# Nanobody mutants against a DUF302 domain-containing protein

The target was a DUF302 domain-containing protein from unclassified Flavobacteriales.

Target sequence: MYYIEKNVNMPIEKADEKVREALKEVGFGIITEIDMQATLKKKIDKDIKPYKILGACNPNFAYQAIQEEEKIGIMLPCNVPLIDNGDGTTNVAVMNPVTALSIVGNDKIIPFAEEVKVLLEKALNSL

Starting nanobody, numbered sequentially along the chain: QVQLVESGGGLVQAGGSLRLSCTASGRTSSLDIVAWFRQAPGKERDRVSAINLKVDVTWYHDSVKGRFTISRDNAKNTVYLQMNSLKPEDTAVYYCAASTDNIAVREEFYDYWGQGTQVTVSS

This is the structural model for those sequences.
Amino acid sequence: MYYIEKNVNMPIEKADEKVREALKEVGFGIITEIDMQATLKKKIDKDIKPYKILGACNPNFAYQAIQEEEKIGIMLPCNVPLIDNGDGTTNVAVMNPVTALSIVGNDKIIPFAEEVKVLLEKALNSL
Amino acid sequence: QVQLVESGGGLVQAGGSLRLSCTASGRTSSLDIVAWFRQAPGKERDRVSAINLKVDVTWYHDSVKGRFTISRDNAKNTVYLQMNSLKPEDTAVYYCAASTDNIAVREEFYDYWGQGTQVTVSS
Repeated sequence: MYYIEKNVNMPIEKADEKVREALKEVGFGIITEIDMQATLKKKIDKDIKPYKILGACNPNFAYQAIQEEEKIGIMLPCNVPLIDNGDGTTNVAVMNPVTALSIVGNDKIIPFAEEVKVLLEKALNSL
Repeated sequence: QVQLVESGGGLVQAGGSLRLSCTASGRTSSLDIVAWFRQAPGKERDRVSAINLKVDVTWYHDSVKGRFTISRDNAKNTVYLQMNSLKPEDTAVYYCAASTDNIAVREEFYDYWGQGTQVTVSS
């Protein structure tokens, strides 16, 4: 599966705070975000449930990955959707780096993807 | 400012076990990752296993998963590599290495290295 996920028993605003803290503990900072609900309402006047995408970055991974695969930025940052389930809980998902980065076709990237996956799993499990 | 000393290498029959130790001294609080690398004759040096000391997360190369276990004893500033079900292809010089980076895969991102310890697995 191209993602790993966890449902958390809290509204999306609280989940946002907890996810940022959990990612920071494993070395990932949030460098961008997209409020998809607001974007679709503004751009095409369509309503969806709350949906936010966080862009998580570990600078040591990014630096080393770019040295091995210059165009790896197509696959960066690690996107983390937060999705309101509509029942007071929130789904937190993140890219599975092993699955997602395997399409790059560069074996030197796989060990980096494996290490990032372990860190991201640690973060999700701490929620 | 950090010194690493390996021990525990030796000769063992296939199917046997060894435990390698890596004891760190100096400014060890700056270390994020300790890893074991190995280099077989005529081969490049490869990372076998690693532990992130700050978040307590481990990594294993596919060739050793299920057979090797990395662990630590913080009181002794020591990291261990328990090697079970050893095969002749595990024969190599094993090196302990440490990094202050929170992700370090390639050997050039490891700041401190031990001298290495020989592991020989006979058939």

All structures and binding effects described here were predicted by computation, and none was measured.

## The CDR2 and CDR3 loops

The first mutant changed nanobody valine 55 to threonine and arginine 106 to valine, and was predicted to be damaging. It added a hydroxyl to CDR2 and removed a positive charge from CDR3. Neither it nor the starting design, which remained the parent, could be placed reliably on the target, so no contact explained the difference.

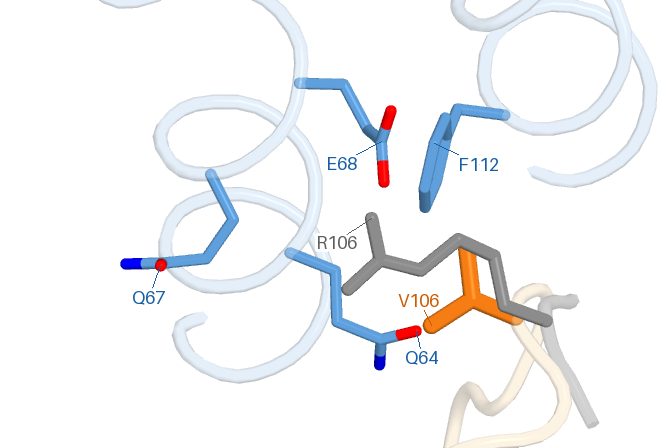
Arginine 106 to valine near target Gln64, Gln67, Glu68 and Phe112, with old side chains in gray, new ones in orange and target residues in blue. Dashes in these pictures mark polar contacts in a single prediction; the text goes by what most predictions agree on, which may be fewer bonds.

Changing aspartate 56 to isoleucine and valine 57 to phenylalanine was computed to be unfavorable. CDR2 became more hydrophobic, but the binding mode stayed uncertain.

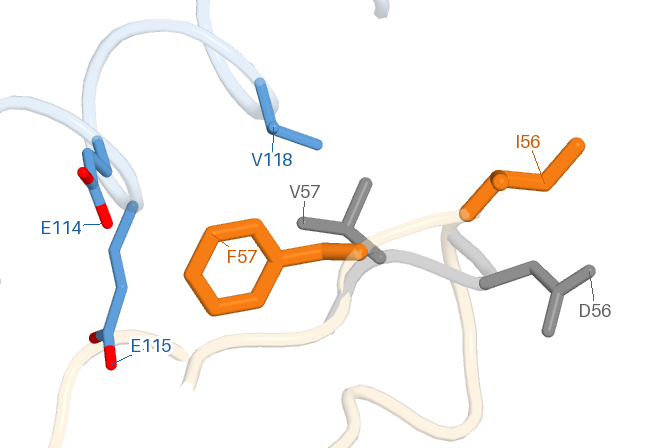
Aspartate 56 to isoleucine and valine 57 to phenylalanine near target Glu114, Glu115 and Val118, with the old binder overlaid on the new pose.

In CDR3, asparagine 102 to serine with isoleucine 103 to valine was expected to hurt. Both side chains became smaller, and no dependable contacts emerged to account for the result.

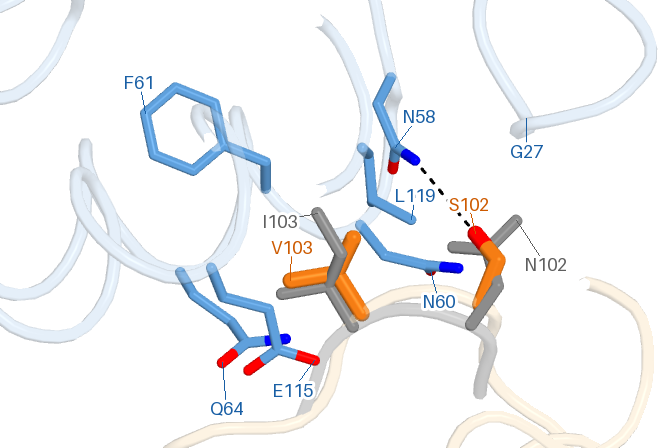
Asparagine 102 to serine and isoleucine 103 to valine near target Asn58, Asn60, Phe61 and Leu119.

Valine 105 to isoleucine, paired with phenylalanine 109 to glycine, was predicted to be damaging. Glycine removed an aromatic ring and may have loosened CDR3, although there was no trustworthy complex against which to check this.

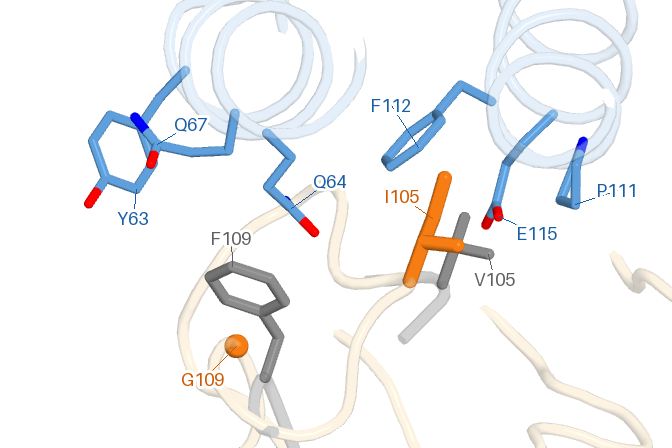
Valine 105 to isoleucine and phenylalanine 109 to glycine near target Tyr63, Gln64, Pro111 and Phe112.

A mutant combining tryptophan 59 to asparagine with valine 105 to leucine was predicted to be tolerated, with no gain, and was not kept. Matching a parent that had no settled position said little about what either site needed.

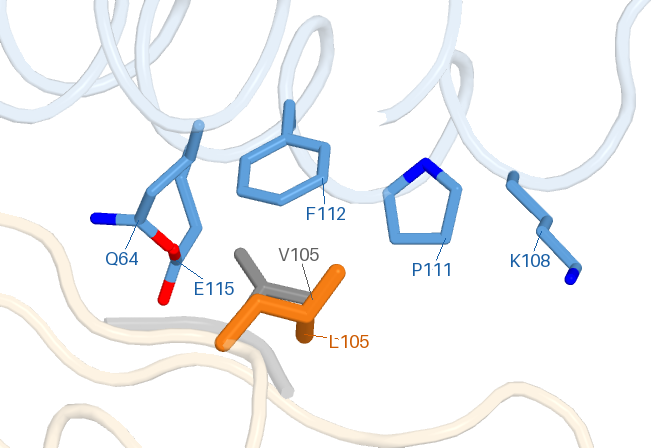
Valine 105 to leucine near target Gln64, Pro111, Phe112 and Glu115.

## Hydrophobic positions in the loops

Isoleucine 33 to valine in CDR1, together with valine 55 to isoleucine in CDR2, was computed to be unfavorable. These mutations removed one methyl group and added another, and the nanobody's placement remained unresolved.

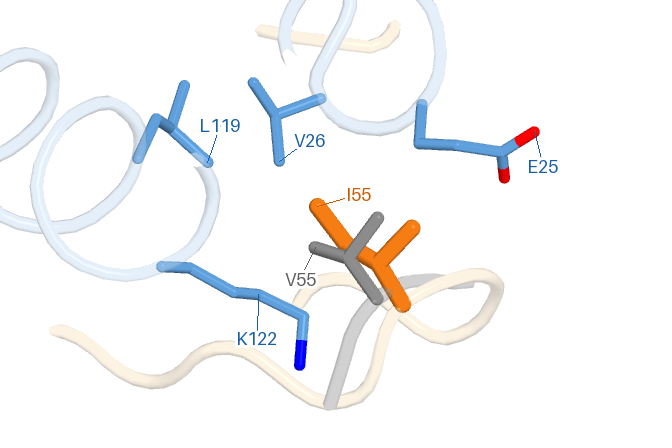
Valine 55 to isoleucine near target Glu25, Val26, Leu119 and Lys122.

Combining valine 55 to isoleucine with isoleucine 103 to valine was expected to hurt. Again no reliable interface formed, and the starting design stayed the parent.

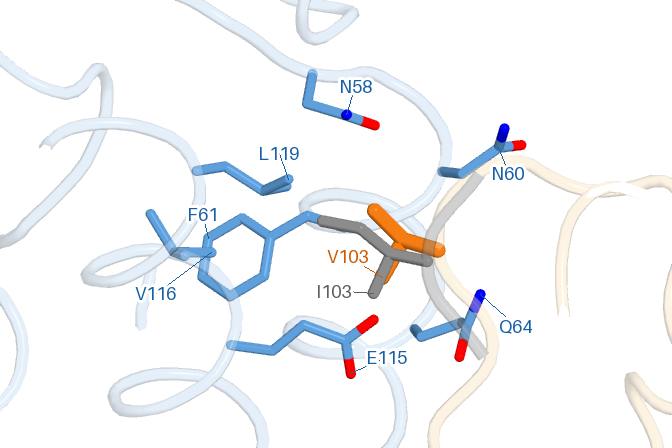
Isoleucine 103 to valine near target Asn60, Phe61, Val116 and Leu119.

Changing isoleucine 103 to phenylalanine and phenylalanine 109 to isoleucine was predicted to be highly advantageous. Where the parent had no defined binding mode, this mutant adopted one. Nanobody Phe103 lay against target Asn60, Phe61, Phe112, Glu115, Val116 and Leu119, and its backbone hydrogen-bonded to target Gln64. Nanobody Ile109 rested on target Tyr63 and Gln64. A broad aromatic ring plausibly suited the largely hydrophobic patch around Phe61, but neither mutation was tested alone, so the gain belonged to the pair. This mutant became the parent.

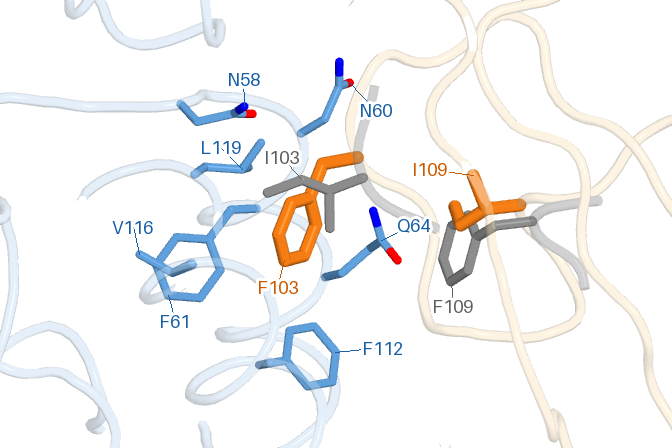
Isoleucine 103 to phenylalanine and phenylalanine 109 to isoleucine near target Asn60, Phe61, Gln64, Phe112, Val116 and Leu119.

On this parent, valine 55 to threonine with valine 105 to isoleucine was computed to be strongly unfavorable. Nanobody Val55 had contacted target Val26 and Lys122, with a backbone hydrogen bond to the lysine. Nanobody Val105 had sat on target Pro111 and Phe112 while its backbone bonded to Gln64. The mutant lost its defined placement, perhaps because threonine brought a hydroxyl into a nonpolar contact, or because isoleucine crowded a close fit.

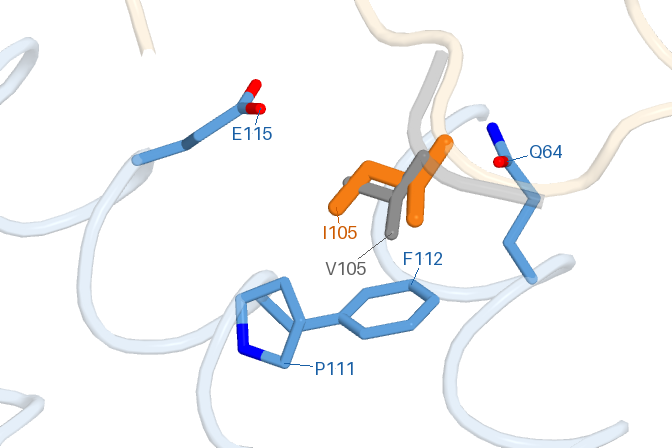
Valine 105 to isoleucine near target Gln64, Pro111, Phe112 and Glu115.

## The middle of CDR3 and the CDR2 flank

Phenylalanine 103 to leucine plus alanine 104 to isoleucine was expected to hurt severely. In the parent, Phe103 covered the target's hydrophobic patch, whereas Ala104 only grazed target Gln64. The mutant could not be positioned with confidence. Leucine may have filled the patch less well than the ring, and a branched residue at 104 may have disturbed the loop.

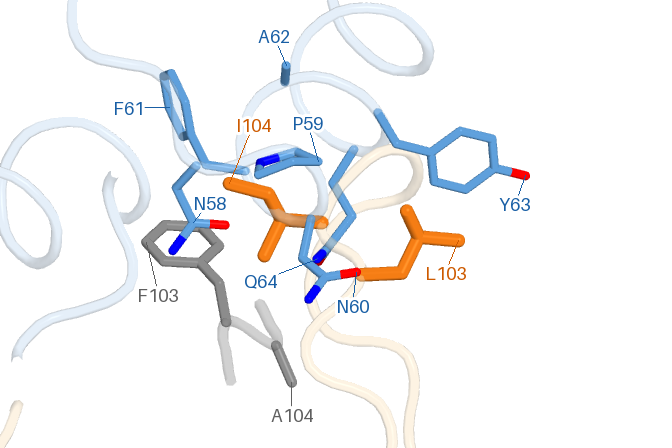
Phenylalanine 103 to leucine and alanine 104 to isoleucine near target Asn60, Phe61, Tyr63 and Gln64, with the mutant overlaid on the parent's pose.

The mutant carrying valine 105 to phenylalanine and arginine 106 to leucine was predicted to be very damaging. Nanobody Arg106 had lain along target Gln64, Gln67, Glu68 and Phe112, forming a salt bridge with Glu68 and a backbone hydrogen bond with Gln64. No reliable complex remained. Either the lost charge or a bulky ring forced against target Pro111 and Phe112 could have been responsible.

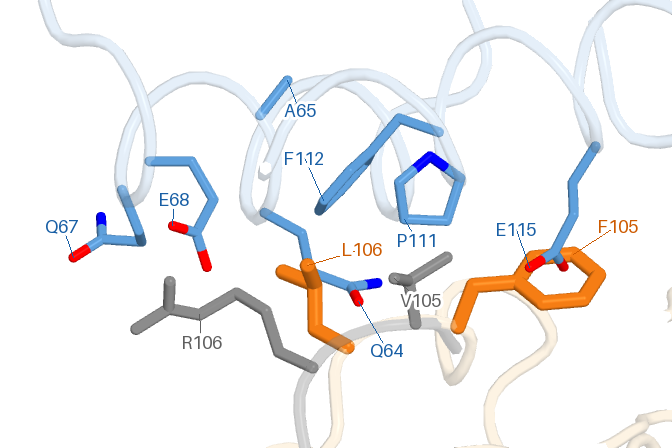
Valine 105 to phenylalanine and arginine 106 to leucine near target Gln64, Glu68, Pro111 and Phe112, with the mutant overlaid on the parent's pose.

Threonine 58 to glutamate, in CDR2, was predicted to be tolerated but brought no benefit and was not carried forward. The threonine had only brushed target Val118, and the glutamate made no persistent contact. The position appeared to lie at the edge of the interface, where a charge could remain in solvent.

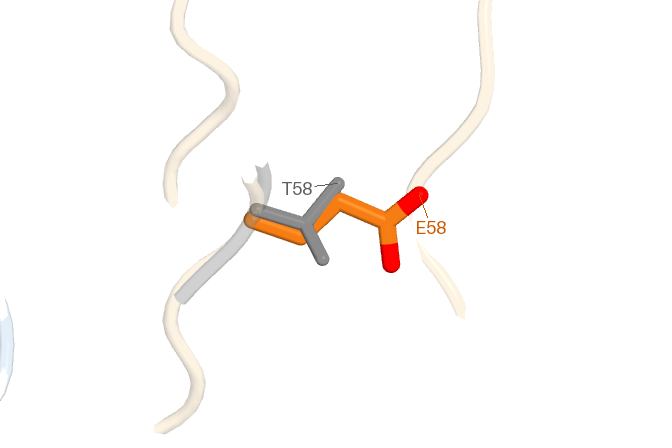
Threonine 58 to glutamate, with no target residue near enough to be drawn.

Changing valine 55 to asparagine and alanine 104 to serine was computed to be highly unfavorable. Both mutations added polarity, one against target Val26 and Lys122 and the other beside target Gln64, and the binding mode became uncertain. This was consistent with a need for a nonpolar residue at 55, although the serine could also have contributed.

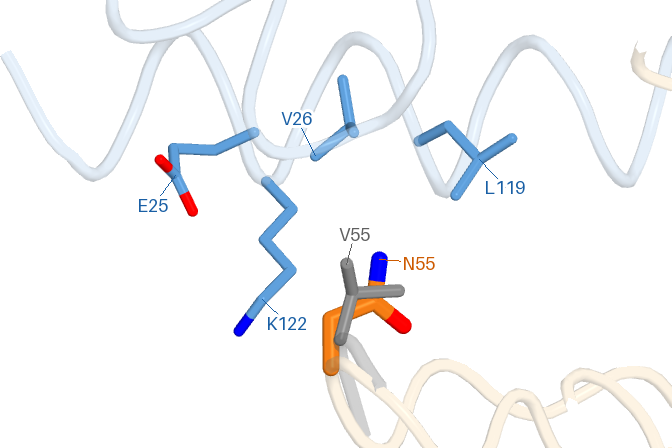
Valine 55 to asparagine near target Glu25, Val26, Leu119 and Lys122, with the mutant overlaid on the parent's pose.

## Polar positions of CDR3

Aspartate 101 to alanine was predicted to be advantageous. The aspartate had rested against target Asn60 without a hydrogen bond or salt bridge to the target, and the alanine made only a marginal contact there. The contacts alone did not explain the gain, though alanine may have avoided the cost of partly burying an unpaired charge. This mutant became the parent.

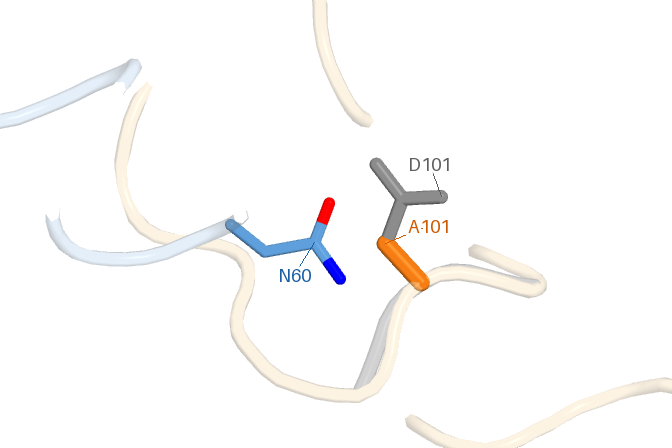
Aspartate 101 to alanine beside target Asn60.

Asparagine 102 to tyrosine with phenylalanine 103 to glutamine was expected to hurt greatly. Nanobody Asn102 had hydrogen-bonded to target Asn58 and Asn60, next to the patch occupied by Phe103. The mutant had no dependable placement, probably because a large ring now replaced the compact amide while a polar side chain faced the hydrophobic patch. The two effects could not be separated.

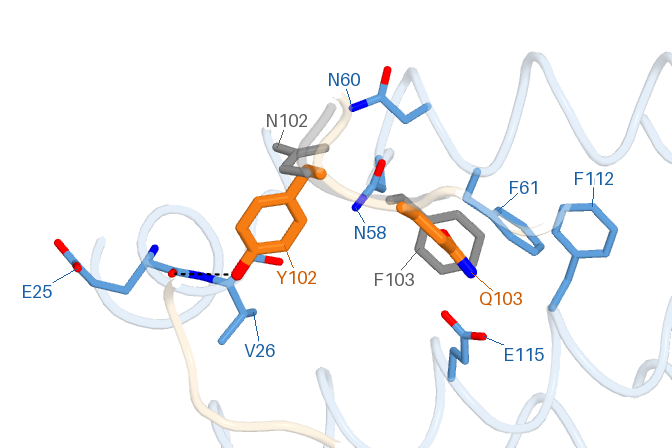
Asparagine 102 to tyrosine and phenylalanine 103 to glutamine near target Asn58, Asn60, Phe61 and Phe112.

Arginine 106 to leucine alone was predicted to be tolerated, leaving the parent in place. Leucine gave up the salt bridge to target Glu68 but kept the backbone hydrogen bond to Gln64 and the contacts with Gln64, Gln67, Glu68 and Phe112. Packing therefore seemed to matter more here than charge. This also pointed to phenylalanine 105 as the likelier cause of the earlier double mutant's loss, although that parent still had Asp101.

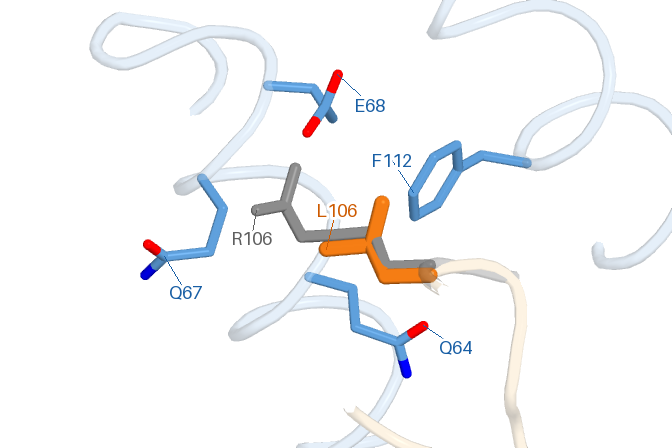
Arginine 106 to leucine near target Gln64, Gln67, Glu68 and Phe112.

## The interface as a whole

The best design carried aspartate 101 to alanine, isoleucine 103 to phenylalanine and phenylalanine 109 to isoleucine. Together these were predicted to be highly advantageous over the start, with moderate confidence in the modelled interface.

Final nanobody: QVQLVESGGGLVQAGGSLRLSCTASGRTSSLDIVAWFRQAPGKERDRVSAINLKVDVTWYHDSVKGRFTISRDNAKNTVYLQMNSLKPEDTAVYYCAASTANFAVREEIYDYWGQGTQVTVSS

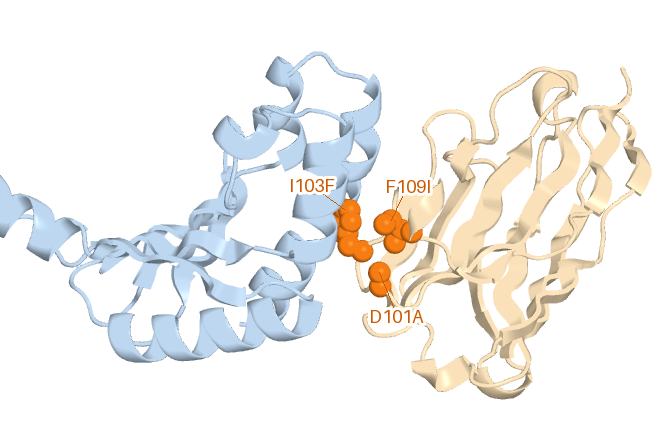
The final complex, with the target in pale blue, the nanobody in pale orange and side chains that differ from the start as orange spheres.

The predictions favored an interface centered on CDR3. They favored an aromatic residue at nanobody position 103, on the target patch around Phe61, Phe112, Val116 and Leu119, combined with isoleucine at 109 against target Tyr63 and Gln64. Target Gln64 held the loop through the backbone of nanobody residues 103, 105 and 106. The preferred neighbors were alanine at 101, a hydrogen-bonding asparagine at 102 and a compact valine at 105, while 106 accepted arginine or leucine.

In CDR2, Val55 and Val57 supplied nonpolar contacts around target Lys122, and Trp59 lay on target Pro111 and Glu115 and hydrogen-bonded to Glu114. Framework Arg47 and Lys65 formed salt bridges with target Glu115 and Glu114, respectively, while nanobody Asp62 placed a like charge near Glu114. None of these framework positions was varied.

The predictions argued against aspartate at 101 and, on the evidence of paired mutations only, against losing the ring at 103, enlarging 102, 104 or 105, and making 55 polar.